# Editing a minibinder against a bacterial four-helix bundle

The target was a bacterial four-helix bundle protein: MGGEQALQVKTADIALRIIKMVEALPPGPIANVIGHQVLRSGTSIGANYRAAARAKSKADMVNKLKIVEEEADETIYWLDLLVKSELVPENRLKPLMNEVEQVVALTVASIKTIRANQRS

The starting design was a minibinder of 68 residues: QDEEGFFSVEELKERFPGAVAYYSEQIGVSEDELAHPVLFIARALEVEDPEEVLKALADALGLPYVPD

Predicted starting complex, target first:
């Protein structure tokens, strides 16, 4: 694990699990729309987290982290719709939803920490 | 080896084992997954004292600071 950032690994794993879940969705117009949306938002989490990790300024880092937060929050919304529309059982998606919530929590805390350091 | 900051994830876990364990458990992530944002933020903000980042992170998470 040396030299590898654990959250980049986690968000890449989330992306791969979303890809696999979307590939397993039943055919139909609802699954097609929600699947497309969650595929886009869910794979964007890790891409923007990587961009935040490479940011050249505190302002750029905060901007990228805000995008991570937005994409992760949107992903939770689409996953919840898959459950509520009965396309995927809740027990199958609950672990994935929990892991995306963890990313949201850490991202929000990171933004707050950066801003608190700037106020001091 | 592979660290480019003032301390490594391993050094953070050794210096603040109680805090790292507690905050990771409260969020539901691994200790490495918790420790990484501390190192990442400290490096990016050029803060040399990881305790300052841990304290601020705990406050941002709404959790009490765990000094040991």
């Amino acid at each position: 694990m040396g030299g590898e950032q654990a959250l980049q690994v986690k968000t890449a794993d989330i992306a791969l699990r979303i890809i696999k879940m979307v590939e397993a969705l039943p055919p139909g117009p609802i699954a097609n729309v929600i699947g497309h949306q969650v595929l886009r938002s869910g794979t964007s989490i890790g891409a923007n987290y990587r961009a935040a990790a490479r940011a050249k300024s505190k302002a750029d880092m905060v901007n990228k982290l805000k995008i991570v937060e937005e994409e992760a929050d949107e992903t939770i919304y689409w996953l919840d719709l898959l459950v509520k529309s009965e396309l995927v059982p809740e027990n199958r998606l609950k672990p994935l939803m929990n892991e995306v919530e963890q990313v949201v929590a850490l991202t929000v805390a990171s933004i707050k920490t950066i801003r608190a350091n700037q106020r001091s | 080896q592979d660290e480019e900051g003032f301390f490594s994830v391993e050094e953070l876990k050794e210096r603040f084992p109680g805090a790292v364990a507690y905050y990771s458990e409260q969020i539901g992530v691994s200790e490495d997954e918790l420790a990484h944002p501390v190192l990442f933020i400290a490096r990016a903000l050029e803060v040399e004292d990881p305790e300052e980042v841990l304290k601020a992170l705990a406050d941002a998470l709404g959790l009490p600071y765990v000094p040991d």

The site lay mostly on the target's helices, mixing nonpolar residues such as L7, M61, L106, A109 and I114 with polar ones such as K10, Q102 and N117. The binder met it mainly with helix 3, along with helix 4, the end of helix 2 and the loop that follows it.

All structures and binding effects here were computed, not measured. Each variant was made from the best design so far, called the working design, and compared with it.

## I to V at position 27

This variant was predicted to bind more tightly and became the working design. In binder helix 2, I27 had rested against target Q102, whereas the shorter valine met target L106, plausibly a better partner for a nonpolar side chain. Binder R43 also gained a salt bridge to target E4.

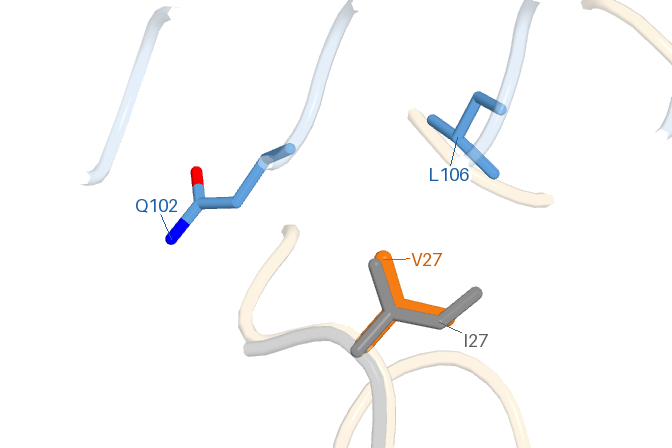
I to V at position 27, with the old side chain gray, the new one orange, and target Q102 and L106 blue. These views use one predicted model apiece and draw its polar contacts as dashes; some don't hold up in repeat predictions, and the text doesn't count them.

## E to D at position 10, L to I at position 61

Computed binding went down sharply, and both edits were dropped. Binder E10 had no lasting contact with the target, while L61 lay against target A109. The variant could not be placed reliably on the target, so the cause remained unclear.

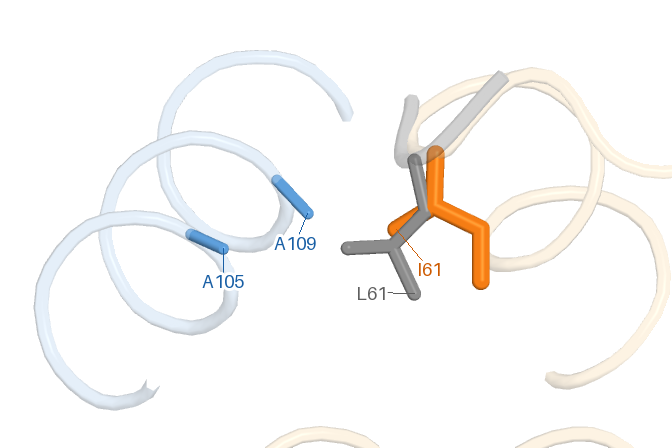
L to I at position 61, beside target A105 and A109.

## F to L at position 16, L to N at position 45

The pair brought a predicted gain and was carried forward. Binder position 16 made no steady contact before or after. At position 45, asparagine kept leucine's contacts with target I114 and N117 and turned a simple contact with target K58 into a hydrogen bond. An amide may suit this partly polar patch, but contacts also shifted elsewhere, and neither edit was tested alone.

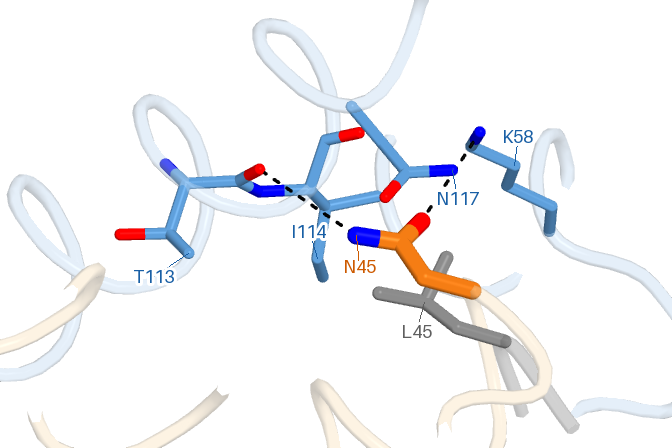
L to N at position 45, among target K58, I114 and N117.

## L to R at position 39

Arginine was predicted to be very harmful, so leucine stayed. Binder L39 had only grazed target M1, and the variant had no dependable bound structure. A charge here might disturb the binder's own packing, but the contacts did not explain the loss.

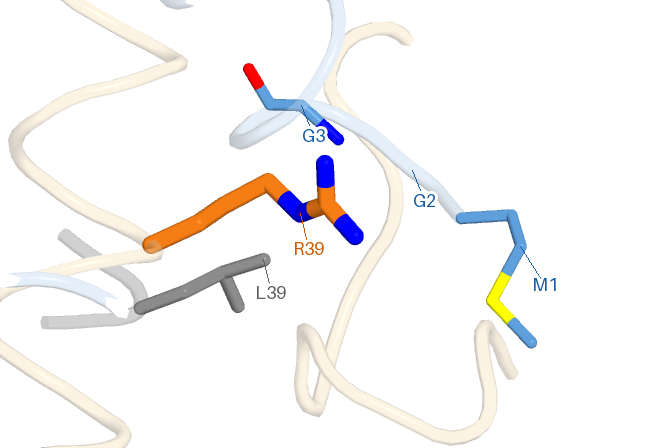
L to R at position 39, near target M1, G2 and G3.

## V to L at position 9, E to M at position 33

This variant was far inferior by the score and was set aside. Binder L9 picked up contacts with target G3 and E4. Binder E33 had lain against target A6, L7 and K10, forming a salt bridge with the lysine; methionine touched only K10 and had no charge to offer it. The lost bridge was a likely cause, though the second edit clouded the picture.

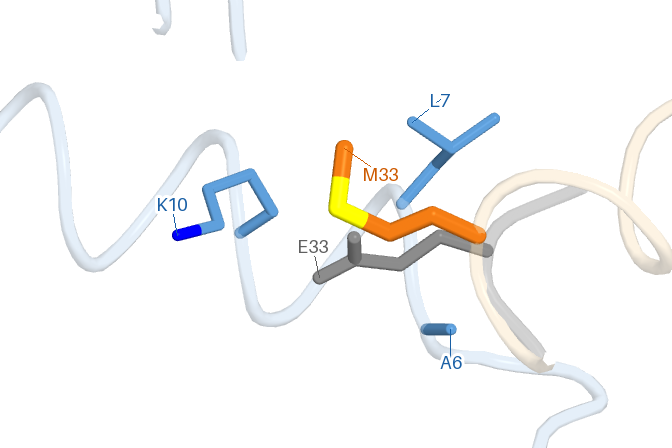
E to M at position 33, with target A6, L7 and K10.

## A to L at position 44

The result was a large predicted loss, and alanine was retained. Binder A44 sat against target M61 and I114. Leucine may be too bulky for that space, although the variant gave no trustworthy arrangement in which to check.

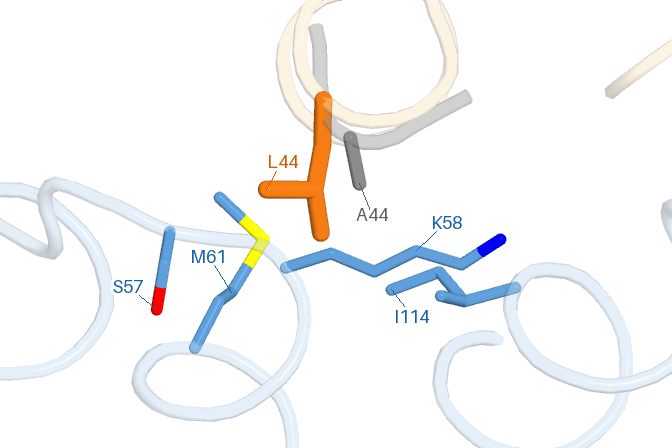
A to L at position 44, overlaid on the earlier design's pose near target M61 and I114.

## H to D at position 36

Computed binding went up, and D36 joined the working design. Histidine had touched target Q5, A6 and L7 and hydrogen-bonded to the backbone of A6. Aspartate bonded to the backbones of both A6 and L7. These residues begin a target helix, where exposed NH groups generally welcome a negative side chain, so the aspartate probably served as a helix cap.

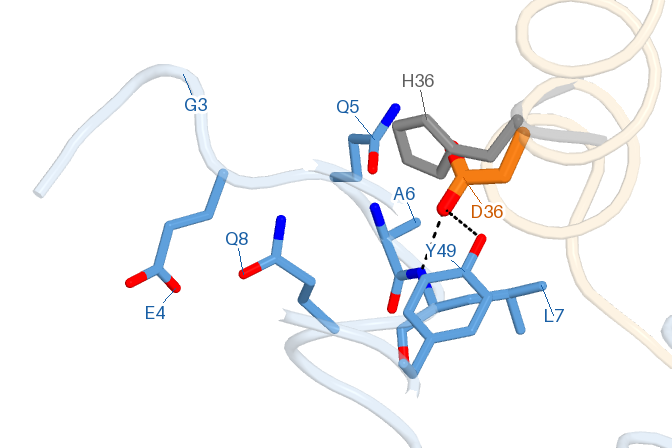
H to D at position 36, beside target Q5, A6 and L7.

## E to V at position 33

The valine variant was predicted to bind far more weakly and was discarded. Its placement on the target was uncertain, but a short, neutral side chain could not have reproduced glutamate's salt bridge with target K10.

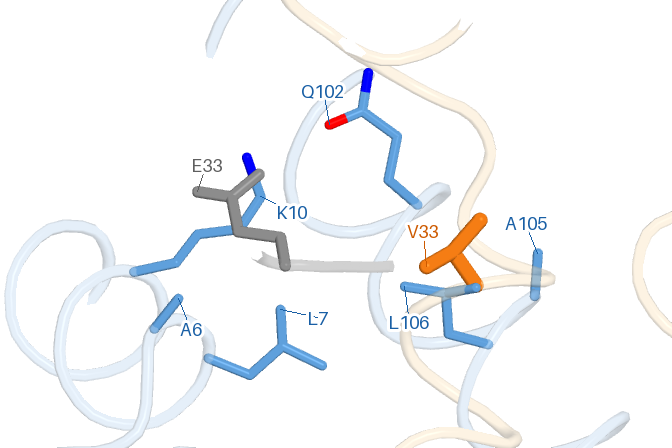
E to V at position 33, overlaid on the earlier design's pose with target A6, L7 and K10.

## G to Y at position 28

Computed binding fell steeply, leaving glycine in place. Binder G28 sat in a loop and hydrogen-bonded through its backbone to target Q102. No reliable complex emerged with tyrosine. Glycine allows backbone angles that other residues resist, and this turn may depend on them.

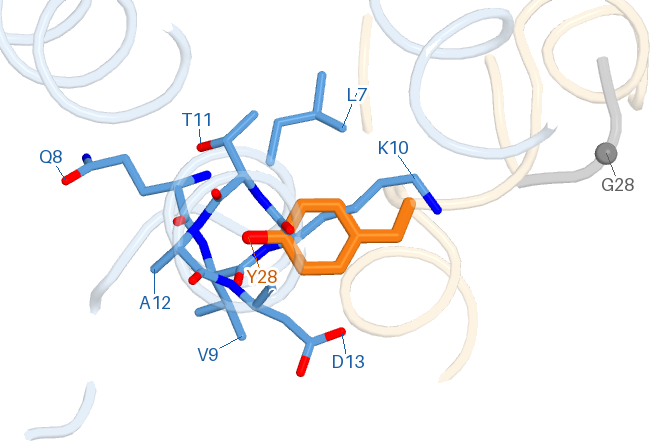
G to Y at position 28, overlaid on the earlier design's pose, with target L7 through D13 drawn.

## F to L at position 40

Leucine was superior by the score and was adopted. The phenylalanine had reached target Q5, Y49, A52, A53, M61 and L65, of which leucine kept Y49, A53 and M61. Meanwhile, binder R43 gained a hydrogen bond to the backbone of target A55, and the backbone of binder A56 gained one to target T113, though binder N45 lost one to target I114. The smaller side chain may have let its neighbors settle more comfortably.

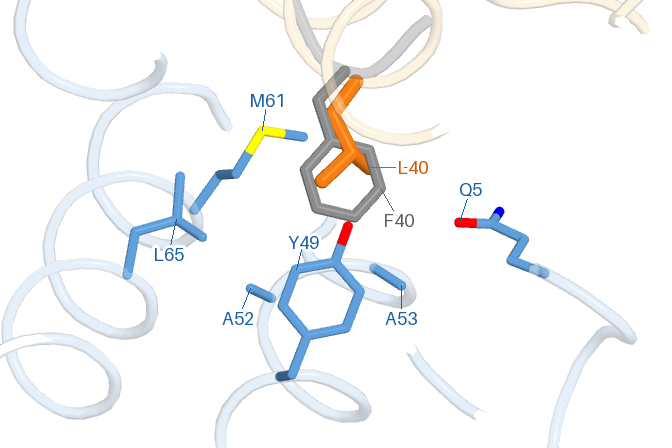
F to L at position 40, facing target Y49, A53 and M61.

## E to F at position 33

This edit caused a large predicted loss and was not kept. The ring touched target L7, K10 and L106, but the salt bridge to K10 was gone. New nonpolar contact apparently could not make up for the missing charge pair.

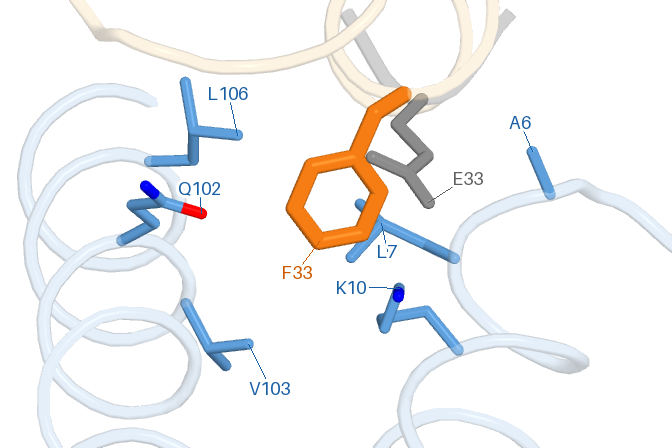
E to F at position 33, among target L7, K10 and L106.

## E to V at position 33, with L40 in place

Valine was again predicted to be very harmful, and glutamate stayed. As before, the binder found no convincing position on the target. Having leucine at binder position 40 did not appear to ease the need for a partner to target K10.

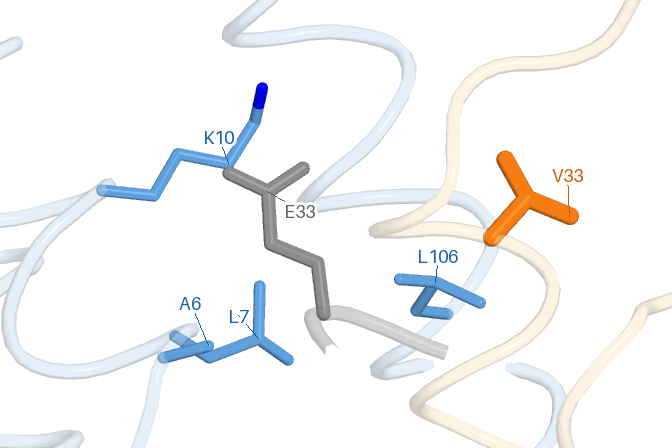
E to V at position 33, overlaid on the earlier design's pose near target K10 and L106.

## A to N at position 56

Computed binding was essentially unchanged, so the working design kept alanine. Both residues hydrogen-bonded to target T113 through the binder's backbone, which may be why the side chain mattered little.

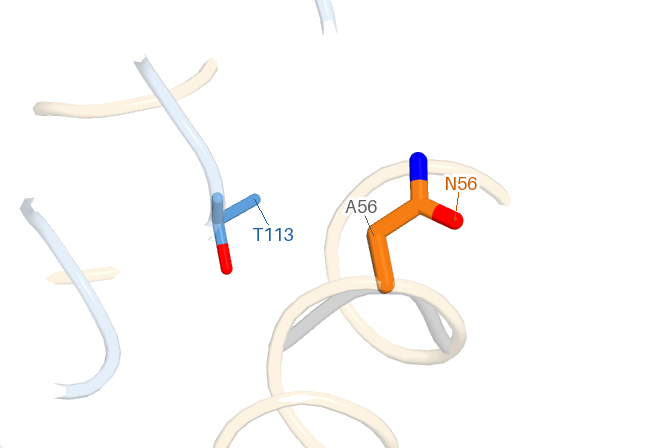
A to N at position 56, next to target T113.

## D to E at position 32, L to V at position 61

Together these were far inferior by the score, and neither was kept. Binder position 32 only brushed target A6 in either form. Binder L61 had rested on target A105 and A109, which the shorter valine hardly reached, and the bond from binder A56 to target T113 disappeared. A loosened helix 4 seemed the likelier cause, though the edits were not separated.

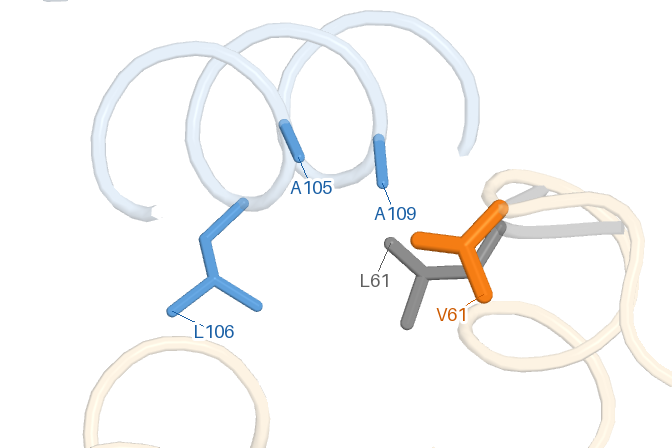
L to V at position 61, with target A105, L106 and A109.

## A to L at position 60

The variant was predicted to bind more weakly and was dropped. Leucine met target A109 and K112, just as alanine had. Binder N45 regained its hydrogen bond to the backbone of target I114, but binder A56 lost its bond to target T113. The extra bulk may have nudged helix 4 out of position.

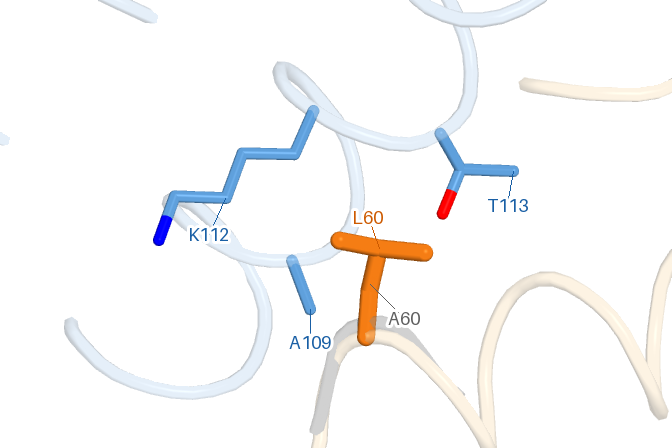
A to L at position 60, against target A109, K112 and T113.

## E to M at position 33

On its own, methionine sent computed binding far down, and it was rejected. The bound arrangement was too uncertain to read. Methionine roughly matches glutamate in length and flexibility, so the result pointed again to the charge facing target K10.

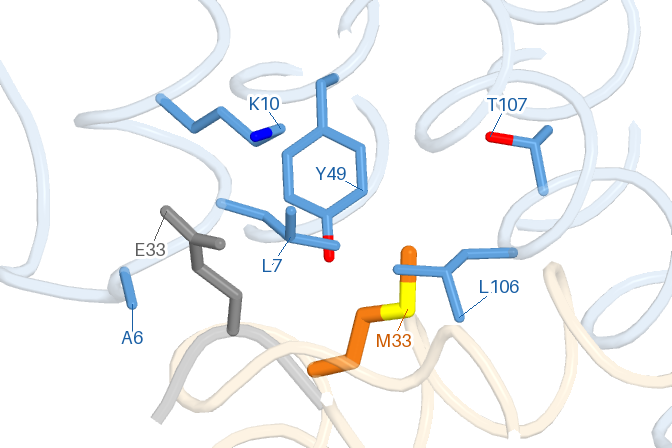
E to M at position 33, overlaid on the earlier design's pose beside target A6, L7 and K10.

## L to V at position 40, N to T at position 45

This pair was predicted to be harmful, and the working design stood. Binder V40 still touched target M61 but no longer reached Y49 or A53, while binder T45 preserved the contacts with target I114 and N117. Valine was probably too short, although threonine may have contributed.

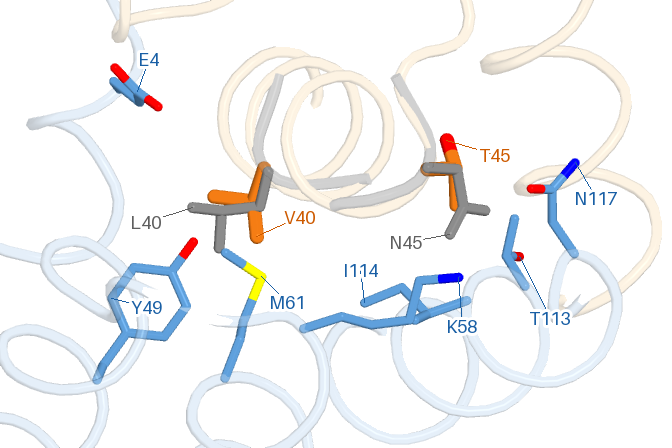
L to V at position 40 and N to T at position 45, with target Y49, M61, I114 and N117.

## P to Y at position 37, R to Q at position 43

A large predicted loss followed, and both edits were left behind. Binder P37 had only skimmed the surface, whereas tyrosine pressed against target L7, Y49, L106, T107 and S110 and hydrogen-bonded to T107. However, binder Q43 lacked arginine's bonds to the backbone of target A53 and A55, and binder L61 lost touch with target A105. The lost bonds, a ring wedging the proteins apart, or both could have been responsible.

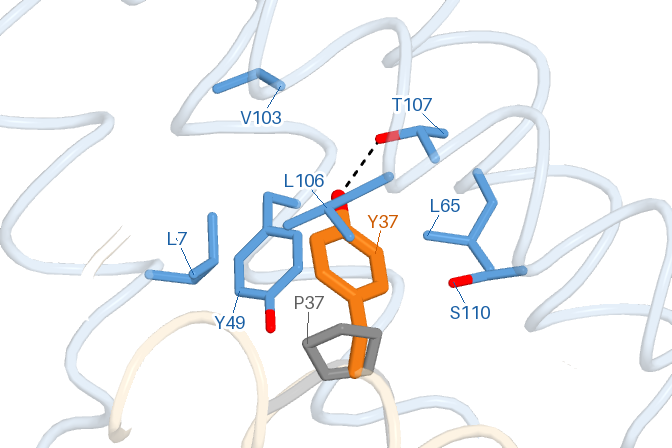
P to Y at position 37, among target L7, Y49, L106, T107 and S110.

## The final design

The best design overall carried I to V at position 27, F to L at position 16, L to N at position 45, H to D at position 36 and F to L at position 40. It was far superior to the start by the score, and its interface was predicted with confidence.

Its sequence was: QDEEGFFSVEELKERLPGAVAYYSEQVGVSEDELADPVLLIARANEVEDPEEVLKALADALGLPYVPD

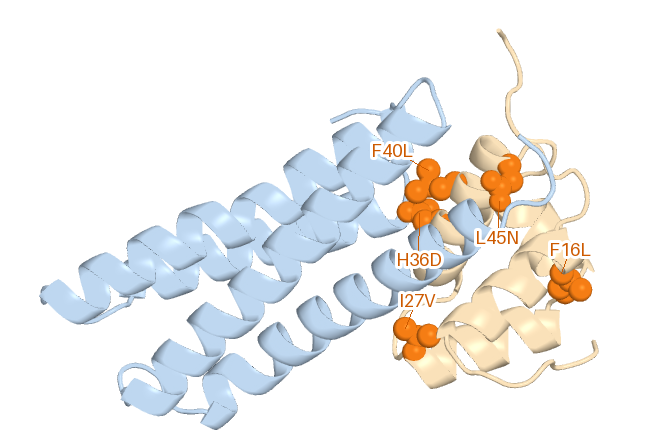
The final complex, with the target pale blue, the binder pale orange, and side chains that differ from the start as orange spheres.

## What this target wants from a binder

The predictions favored a pair of acidic residues on binder helix 3: E33 to pair with target K10, and D36 to bond with the backbone of target A6 and L7. Every nonpolar replacement tried for E33 brought a large predicted loss.

Further along that helix, they favored modest nonpolar side chains: L40 against target Y49, A53 and M61, and a small A44 against target M61 and I114. Binder I41, never edited, lay against target S110, T113 and I114. Among the polar residues, binder R43 bonded to the target backbone and binder N45 sat by target I114 and N117, though both positions were changed only in paired edits.

Outside helix 3, the predictions favored binder V27 by target L106, glycine at loop position 28, and a small A60 by target A109 and K112. Leucine looked preferable at position 61, again on paired evidence alone. They argued against removing the charge at binder position 33, putting arginine at 39, or adding bulk at 28, 44 or 60.